# Editing a minibinder against a bacterial peptidase C39 domain

The target was a bacterial peptidase C39 domain-containing protein: MEPVIQEEPTGCGIAASAALAGVSYAEAKQKANALGIYAADTTLWSETEHVRTLLREFGITVSPKETPFKAWESLPDKALLAIKWHTEQGKPFWHWVVFIREHGEAKVLDSKKALKFNTRRDFGRMKPKWYIEVSN

The starting design was an 82-residue minibinder: QIILDDDLVRAYIRNGQLDKAADLLQEVGQTGFYGNKELEKRYNALFDELGDAYFKAGQYDKAIDLPEDPEQRQSYLRARQQ

Predicted structure:
């Protein structure tokens, strides 16, 4: 599974969905926008349901709940992670990334355009708040 | 194979070559040093120094986006508002 680089400043949810679906950012964006999901829509930035809705449209099943993060080794083989979780004026915000374990190798797919490497293995630095299990 | 060179990272920061410091740290992160607590501690400390340098240089979005620690991110957000 390859990372998808976000093409909008607030597009990490769309990019994470694109990576999971194996499609381009533009294709995931087109599907999202047709569903009324826009990267710049501030009403979505503290919510998780729009990413679940978008993935369902790609035929991808995800857990209905966020599970608190405990350890990297206890993660399911495929998950959405909330990293850089914080509050601004009492509202939560985070960055969406994808955790994948393939052939015993764990990595995180991070859509940030400014990164030199969009596949990350700096597990000791990343501090996920919670995860959503992804299944097929 | 890639080792952390703290002195080189700090030299880049001191000279205002902040993006080069960021690139070097990201290259070290590709080695997957999970479980090496000493290397992890040095790595995280250098990222903190880089964030402070970005902030002092007026590159606030880079300073805010850099921390993985929620408290440090909040600190930069508050400081930007003066």
């Amino acid at each position: 599974m390859e990372p998808v680089i976000q093409e909008e400043p607030t597009g990490c949810g769309i990019a994470a969905s694109a990576a999971l679906a194996g499609v381009s950012y533009a294709e995931a964006k087109q599907k999202a926008n047709a569903l009324g999901i826009y990267a710049a829509d501030t009403t979505l930035w503290s919510e998780t349901e729009h990413v679940r809705t978008l993935l369902r449209e790609f035929g991808i099943t995800v857990s209905p709940k966020e599970t608190p993060f405990k350890a990297w080794e206890s993660l399911p083989d495929k998950a959405l992670l909330a990293i850089k979780w914080h509050t601004e004026q009492g509202k939560p915000f985070w960055h969406w990334v994808v955790f994948i374990r393939e052939h015993g190798e764990a990595k995180v797919l991070d859509s940030k355009k400014a990164l030199k490497f969009n596949t990350r293995r700096d597990f000791g630095r990343m501090k996920p708040k919670w995860y959503i299990e992804v299944s097929n | 194979q890639i080792i952390l060179d703290d002195d080189l990272v700090r030299a880049y920061i001191r000279n205002g070559q902040l993006d080069k410091a960021a690139d070097l740290l990201q290259e070290v992160g590709q080695t997957g040093f999970y479980g090496n607590k000493e290397l992890e501690k040095r790595y995280n400390a250098l990222f903190d120094e880089l964030g402070d340098a970005y902030f002092k240089a007026g590159q606030y979005d880079k300073a805010i986006d850099l921390p993985e620690d929620p408290e440090q991110r909040q600190s930069y957000l508050r400081a930007r508002q003066q």

The site consisted mainly of target loops rich in lysine and arginine. Binder helix 2 lay against target L115 to R121, and helix 3 against D122 to R125. Helices 4 and 5 and their connecting loop reached target residues including K84, H86, R120 and R125. Edited positions always belong to the binder, and residues numbered above 82 to the target.

All structures and binding changes were computed, and none was checked by experiment. Each round was compared with the parent sequence, meaning the best design up to that point.

## Round 1: Q26E

Q26E left predicted affinity about the same, and the parent sequence stayed in place. In helix 2, glutamate preserved the glutamine's contacts with target L115, F117 and the K116 backbone. It also leaned against K116 and hydrogen-bonded to the F117 backbone, while binder Y34 lost touch with F123. Added local contacts need not yield a net gain.

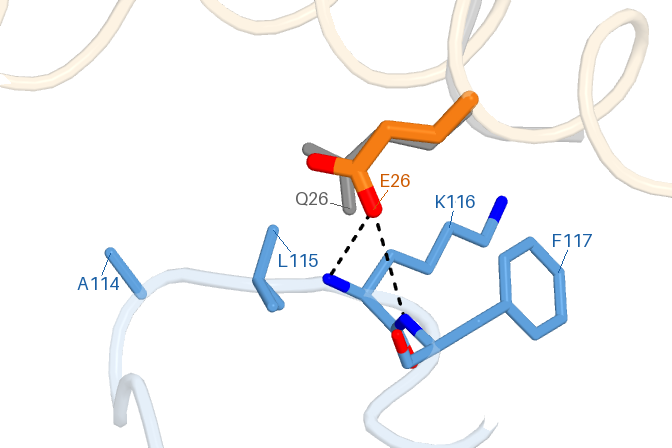
Q26E, with the old side chain in gray, the new one in orange, and target L115, K116 and F117 in blue. In every panel, a dashed line is a polar contact in that particular model; the text follows the consensus of the predictions, so the two can differ.

## Round 2: F47R

F47R came out behind in the prediction and was dropped. The phenylalanine in helix 3 had rested against target R125, whereas the variant could not be placed reliably. Replacing an aromatic face with a positive charge beside that arginine may have introduced repulsion.

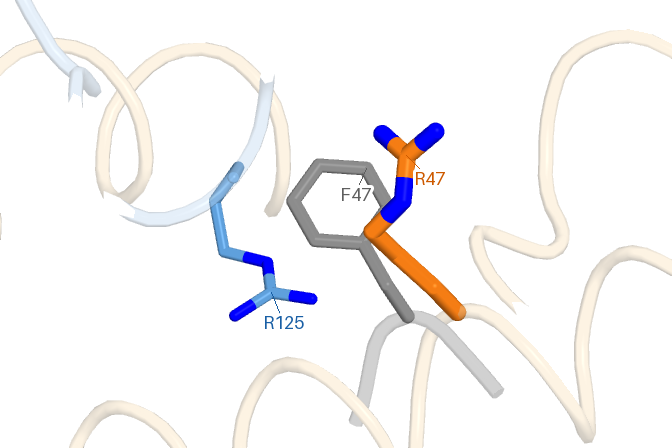
F47R beside target R125.

## Round 3: E40D

E40D was predicted to boost binding and entered the parent sequence. The edit shortened a helix 3 side chain by one carbon while preserving its charge, and both versions touched target G124. Elsewhere, binder Q30 lost a hydrogen bond to the T119 backbone, and binder E68 its packing against K84. These contacts did not explain the gain.

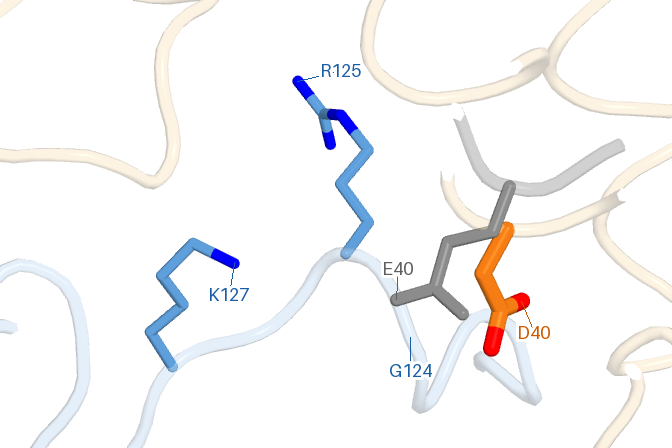
E40D near target G124, R125 and K127.

## Round 4: F47Y

With F47Y the modelled interface improved, and the edit was kept. Tyrosine lay against target R125 as phenylalanine had. Together with round 2, this suggested a preference for an aromatic ring, which can pair favorably with arginine's flat, charged end. No new hydrogen bond accounted for tyrosine's advantage.

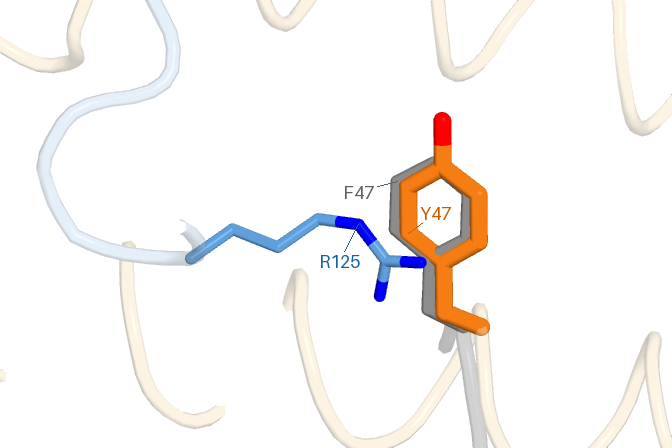
F47Y beside target R125.

## Round 5: G32N/D40N/N44V

G32N/D40N/N44V came out ahead in the prediction, and all three edits were carried forward. In the loop after helix 2, G32 had only grazed target R121, while N32 settled against R121 and F123. In helix 3, V44 stayed against target R125 but gave up the asparagine's hydrogen bond to the G124 backbone, which N40 now supplied. Because the edits arrived together, none could be credited alone.

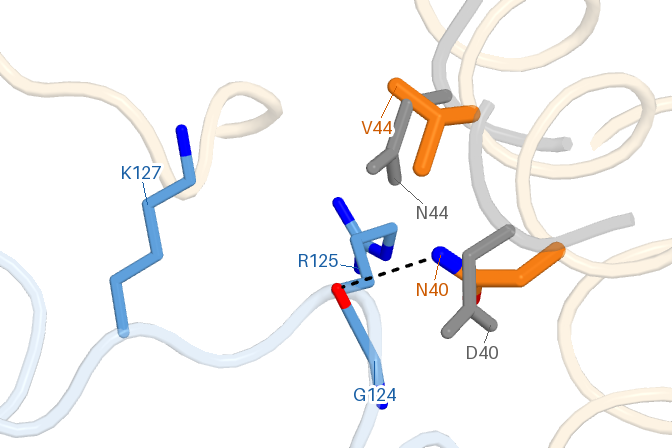
N44V and D40N with target G124, R125 and K127.

## Round 6: G29Q

Predicted affinity was much lower with G29Q, so glycine stayed. The backbone of this helix 2 residue had hydrogen-bonded directly to the backbone of target R121 and D122. Glutamine retained those bonds, added one to the F117 backbone and touched D122, although binder D23 lost its salt bridge to K116. Such closely approaching backbones may leave little room for a side chain, but the contacts alone did not explain so large a drop.

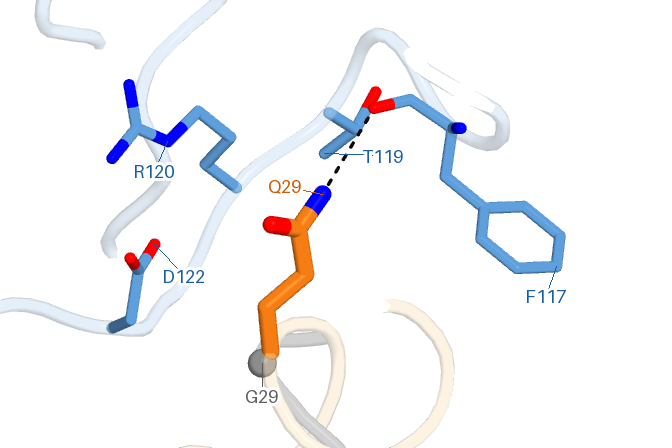
G29Q among target F117, T119, R120 and D122.

## Round 7: E68D

E68D was predicted to diminish binding sharply and was discarded. From the loop between helices 4 and 5, glutamate had formed salt bridges with target K84, R120 and R125. Aspartate still lay against K84, R125 and M126, but bridged only to R120. The shorter side chain probably could not carry its charge far enough into this basic cluster.

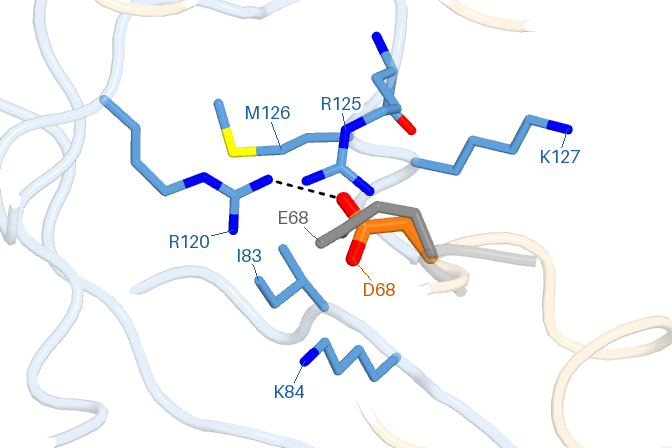
E68D with target K84, R120, R125 and M126.

## Round 8: E27D

The modelled interface deteriorated with E27D, leaving the parent sequence unchanged. Glutamate in helix 2 had rested on target F117, and aspartate exchanged that contact for a salt bridge with K116. Binder Q30 and N32 also lost contacts with R121. Enough length to cover the F117 ring may have mattered more than another charge pair.

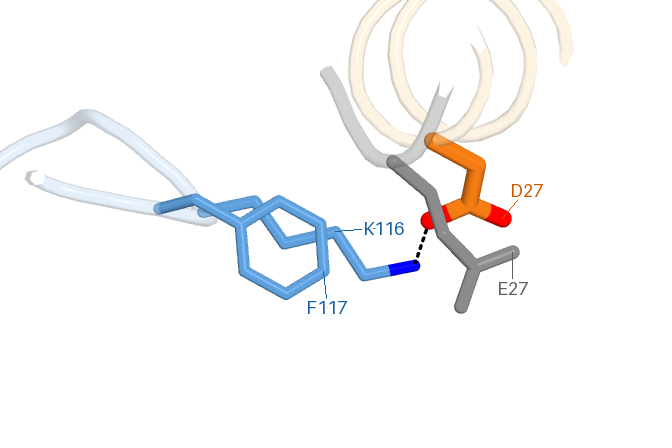
E27D beside target K116 and F117.

## Round 9: E27M/V44R

Predicted affinity was higher with E27M/V44R, which became the parent sequence. M27 kept the contact with target F117, offering the ring a flexible, nonpolar partner. R44 lay along target R125 as valine had and restored this position's hydrogen bond to the G124 backbone, while binder N40 largely withdrew from G124. Binder D69 gained a salt bridge with K127. Either edit, or both, could have produced the gain.

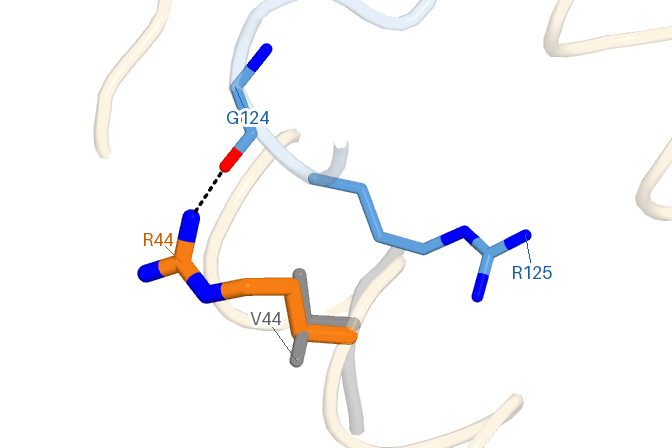
V44R beside target G124 and R125.

## Round 10: E68D

E68D, repeated on the new parent sequence, fell far behind in the prediction and was set aside. This time aspartate held the salt bridges to target R120 and R125, but again missed the one glutamate made with K84. That shared loss pointed to reach toward K84 as a likely advantage of glutamate.

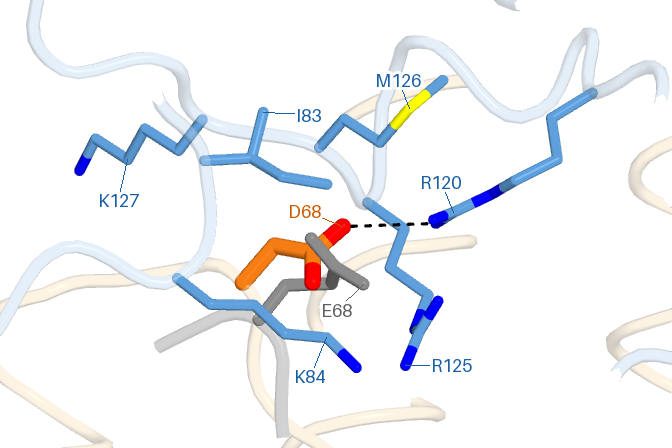
E68D among target K84, R120, R125 and M126.

## Round 11: F33Y

F33Y made the modelled interface deteriorate markedly and was not kept. Either ring at this loop position only brushed target R121, so direct contacts offered no explanation. Elsewhere, binder N32 lost its packing against R121, Y34 its packing against G124, and E68 its salt bridge with K84. The added hydroxyl may have acted indirectly by shifting the binder's loop.

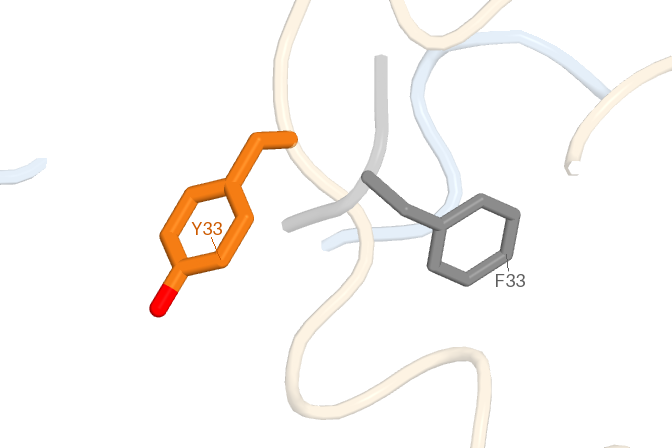
F33Y, with no target residue near enough to be drawn.

## Round 12: M27E/E68D/Q74M

Predicted affinity was far lower for M27E/E68D/Q74M, and the parent sequence stood. Beforehand, M27 had covered target F117, E68 had engaged the basic cluster, and Q74 in helix 5 had skimmed T87. The variant gave no dependable bound structure. E68D was a plausible cause, given its record alone, although the other edits may have contributed.

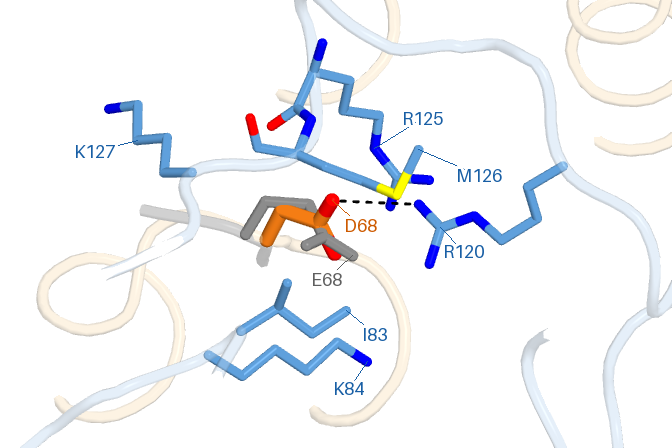
E68D near target K84, R120, R125 and M126.

## Round 13: Q26E/M27E

Q26E/M27E was predicted to diminish binding greatly and was rejected. E26 added contact with target K116 and a hydrogen bond to the F117 backbone, much as in round 1. E27, however, scarcely reached the F117 ring that methionine had covered. Since Q26E alone had been neutral in an earlier background, the loss of methionine seemed the likelier cause, though the adjacent negative charges might also have interfered with each other.

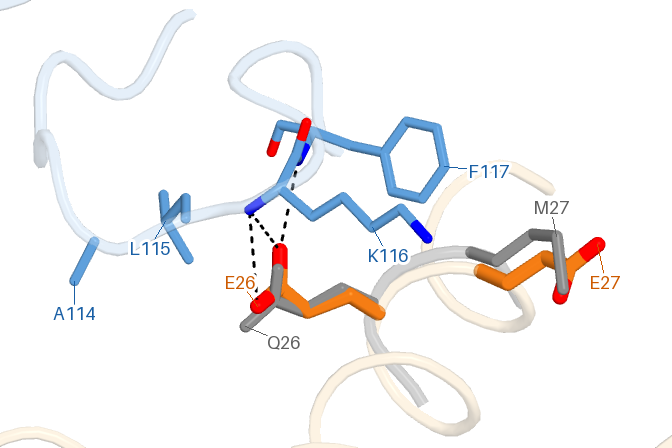
Q26E/M27E with target L115, K116 and F117.

## Round 14: L66F

L66F came out far behind in the prediction, so leucine remained. This helix 4 residue had hydrogen-bonded to target R125 through its backbone, and the variant's placement was too uncertain to interpret. Phenylalanine has the same backbone groups, so its bulkier ring may instead have disturbed the packing that positioned them.

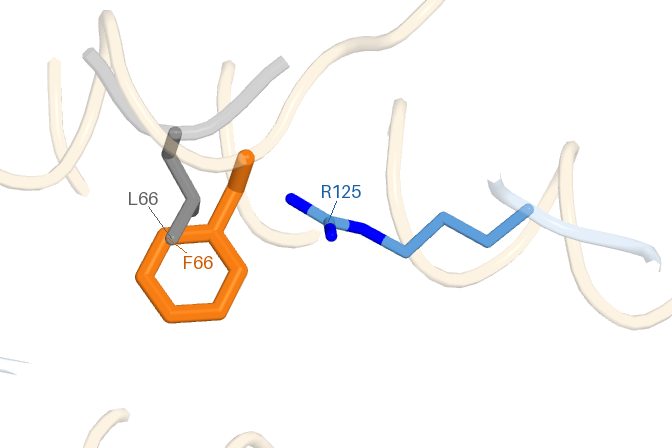
L66F near target R125.

## Round 15: R73F/Q74M

With R73F/Q74M, predicted affinity was lower, and neither helix 5 edit was retained. Binder F73 still lay against target H86 but could not replace the arginine's salt bridge with E88. M74, like the glutamine before it, made only glancing contact. The missing charge pair was a reasonable explanation, though neither edit was tested alone.

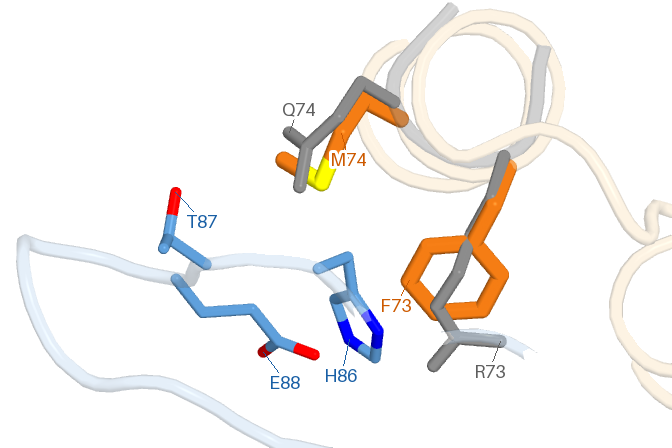
R73F/Q74M facing target H86, T87 and E88.

## Round 16: N40Q

The modelled interface deteriorated severely with N40Q, and asparagine stayed. N40 had made only faint contact with target G124, and no trustworthy arrangement emerged for the variant, so contacts could not explain the loss. Aspartate had also outperformed the longer glutamate in round 3, suggesting that this position suited shorter side chains.

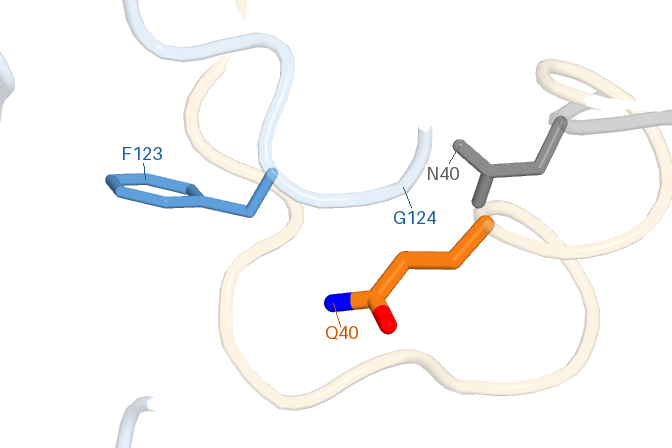
N40Q near target F123 and G124.

## Round 17: D23E/Y43K/E68Y

D23E/Y43K/E68Y landed far behind in the prediction and was not adopted. In the parent sequence, D23 in helix 2 had paired with target K116, Y43 in helix 3 had rested against D122 and R125, and E68 had bridged the basic cluster. The variant could not be positioned with confidence. Removing an acid and adding a lysine near R125 probably worsened the charge match, but the individual effects were not separated.

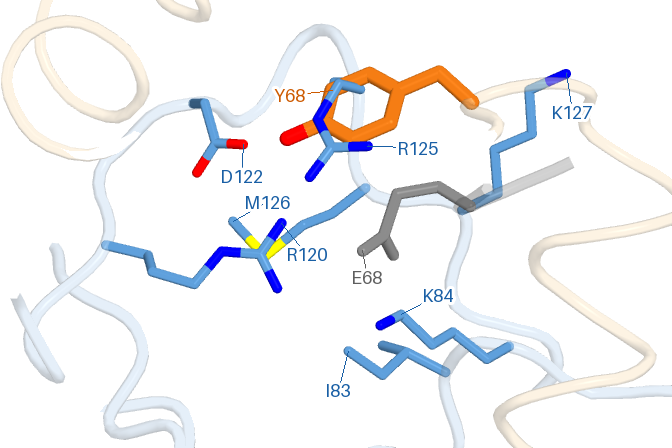
E68Y laid onto the earlier design's pose, with target K84, R120, R125 and M126.

## The resulting design

The best design overall came from round 9: QIILDDDLVRAYIRNGQLDKAADLLQMVGQTNFYGNKELNKRYRALYDELGDAYFKAGQYDKAIDLPEDPEQRQSYLRARQQ

It differed from the start by E27M/G32N/E40N/N44R/F47Y. Its predicted affinity was much higher, and its interface was modelled with confidence.

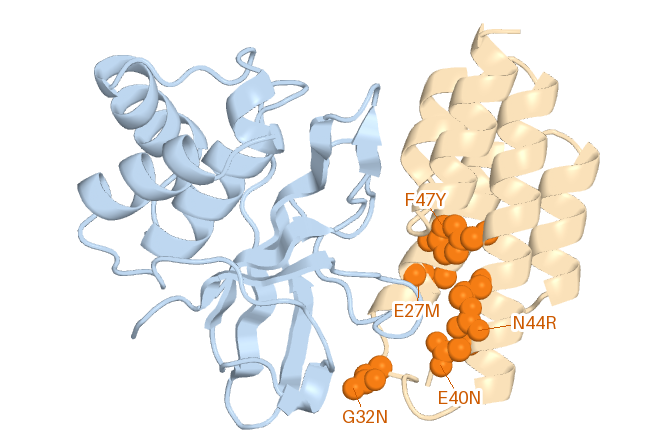
The whole final complex, with the target in pale blue, the binder in pale orange and side chains that differ from the start as orange spheres.

## What this target wants from a binder

The predictions favored glutamate at binder position 68, apparently for its reach to target K84, R120 and R125. Binder D23, D65 and D69 paired with further target lysines, while binder R73 complemented target E88, though their separate contributions were not tested.

Around target R125, the predictions favored an aromatic ring at position 47, preferably tyrosine, alongside binder Y43 and R44, with leucine retained at 66. Along helix 2, they favored glycine at 29 and a side chain at 27 long enough to cover target F117, such as methionine. In the following binder loop, N32 and Y34 lay against target F123, and phenylalanine was preferred at 33. Position 40 did best with a short polar residue.

The predictions argued against shortening the side chains at 27 or 68, enlarging those at 29, 33, 40 or 66, and placing arginine at 47. Charge matching alone was a poor guide on this basic surface: arginine was accommodated at 44, while aspartate could not stand in for glutamate at 68.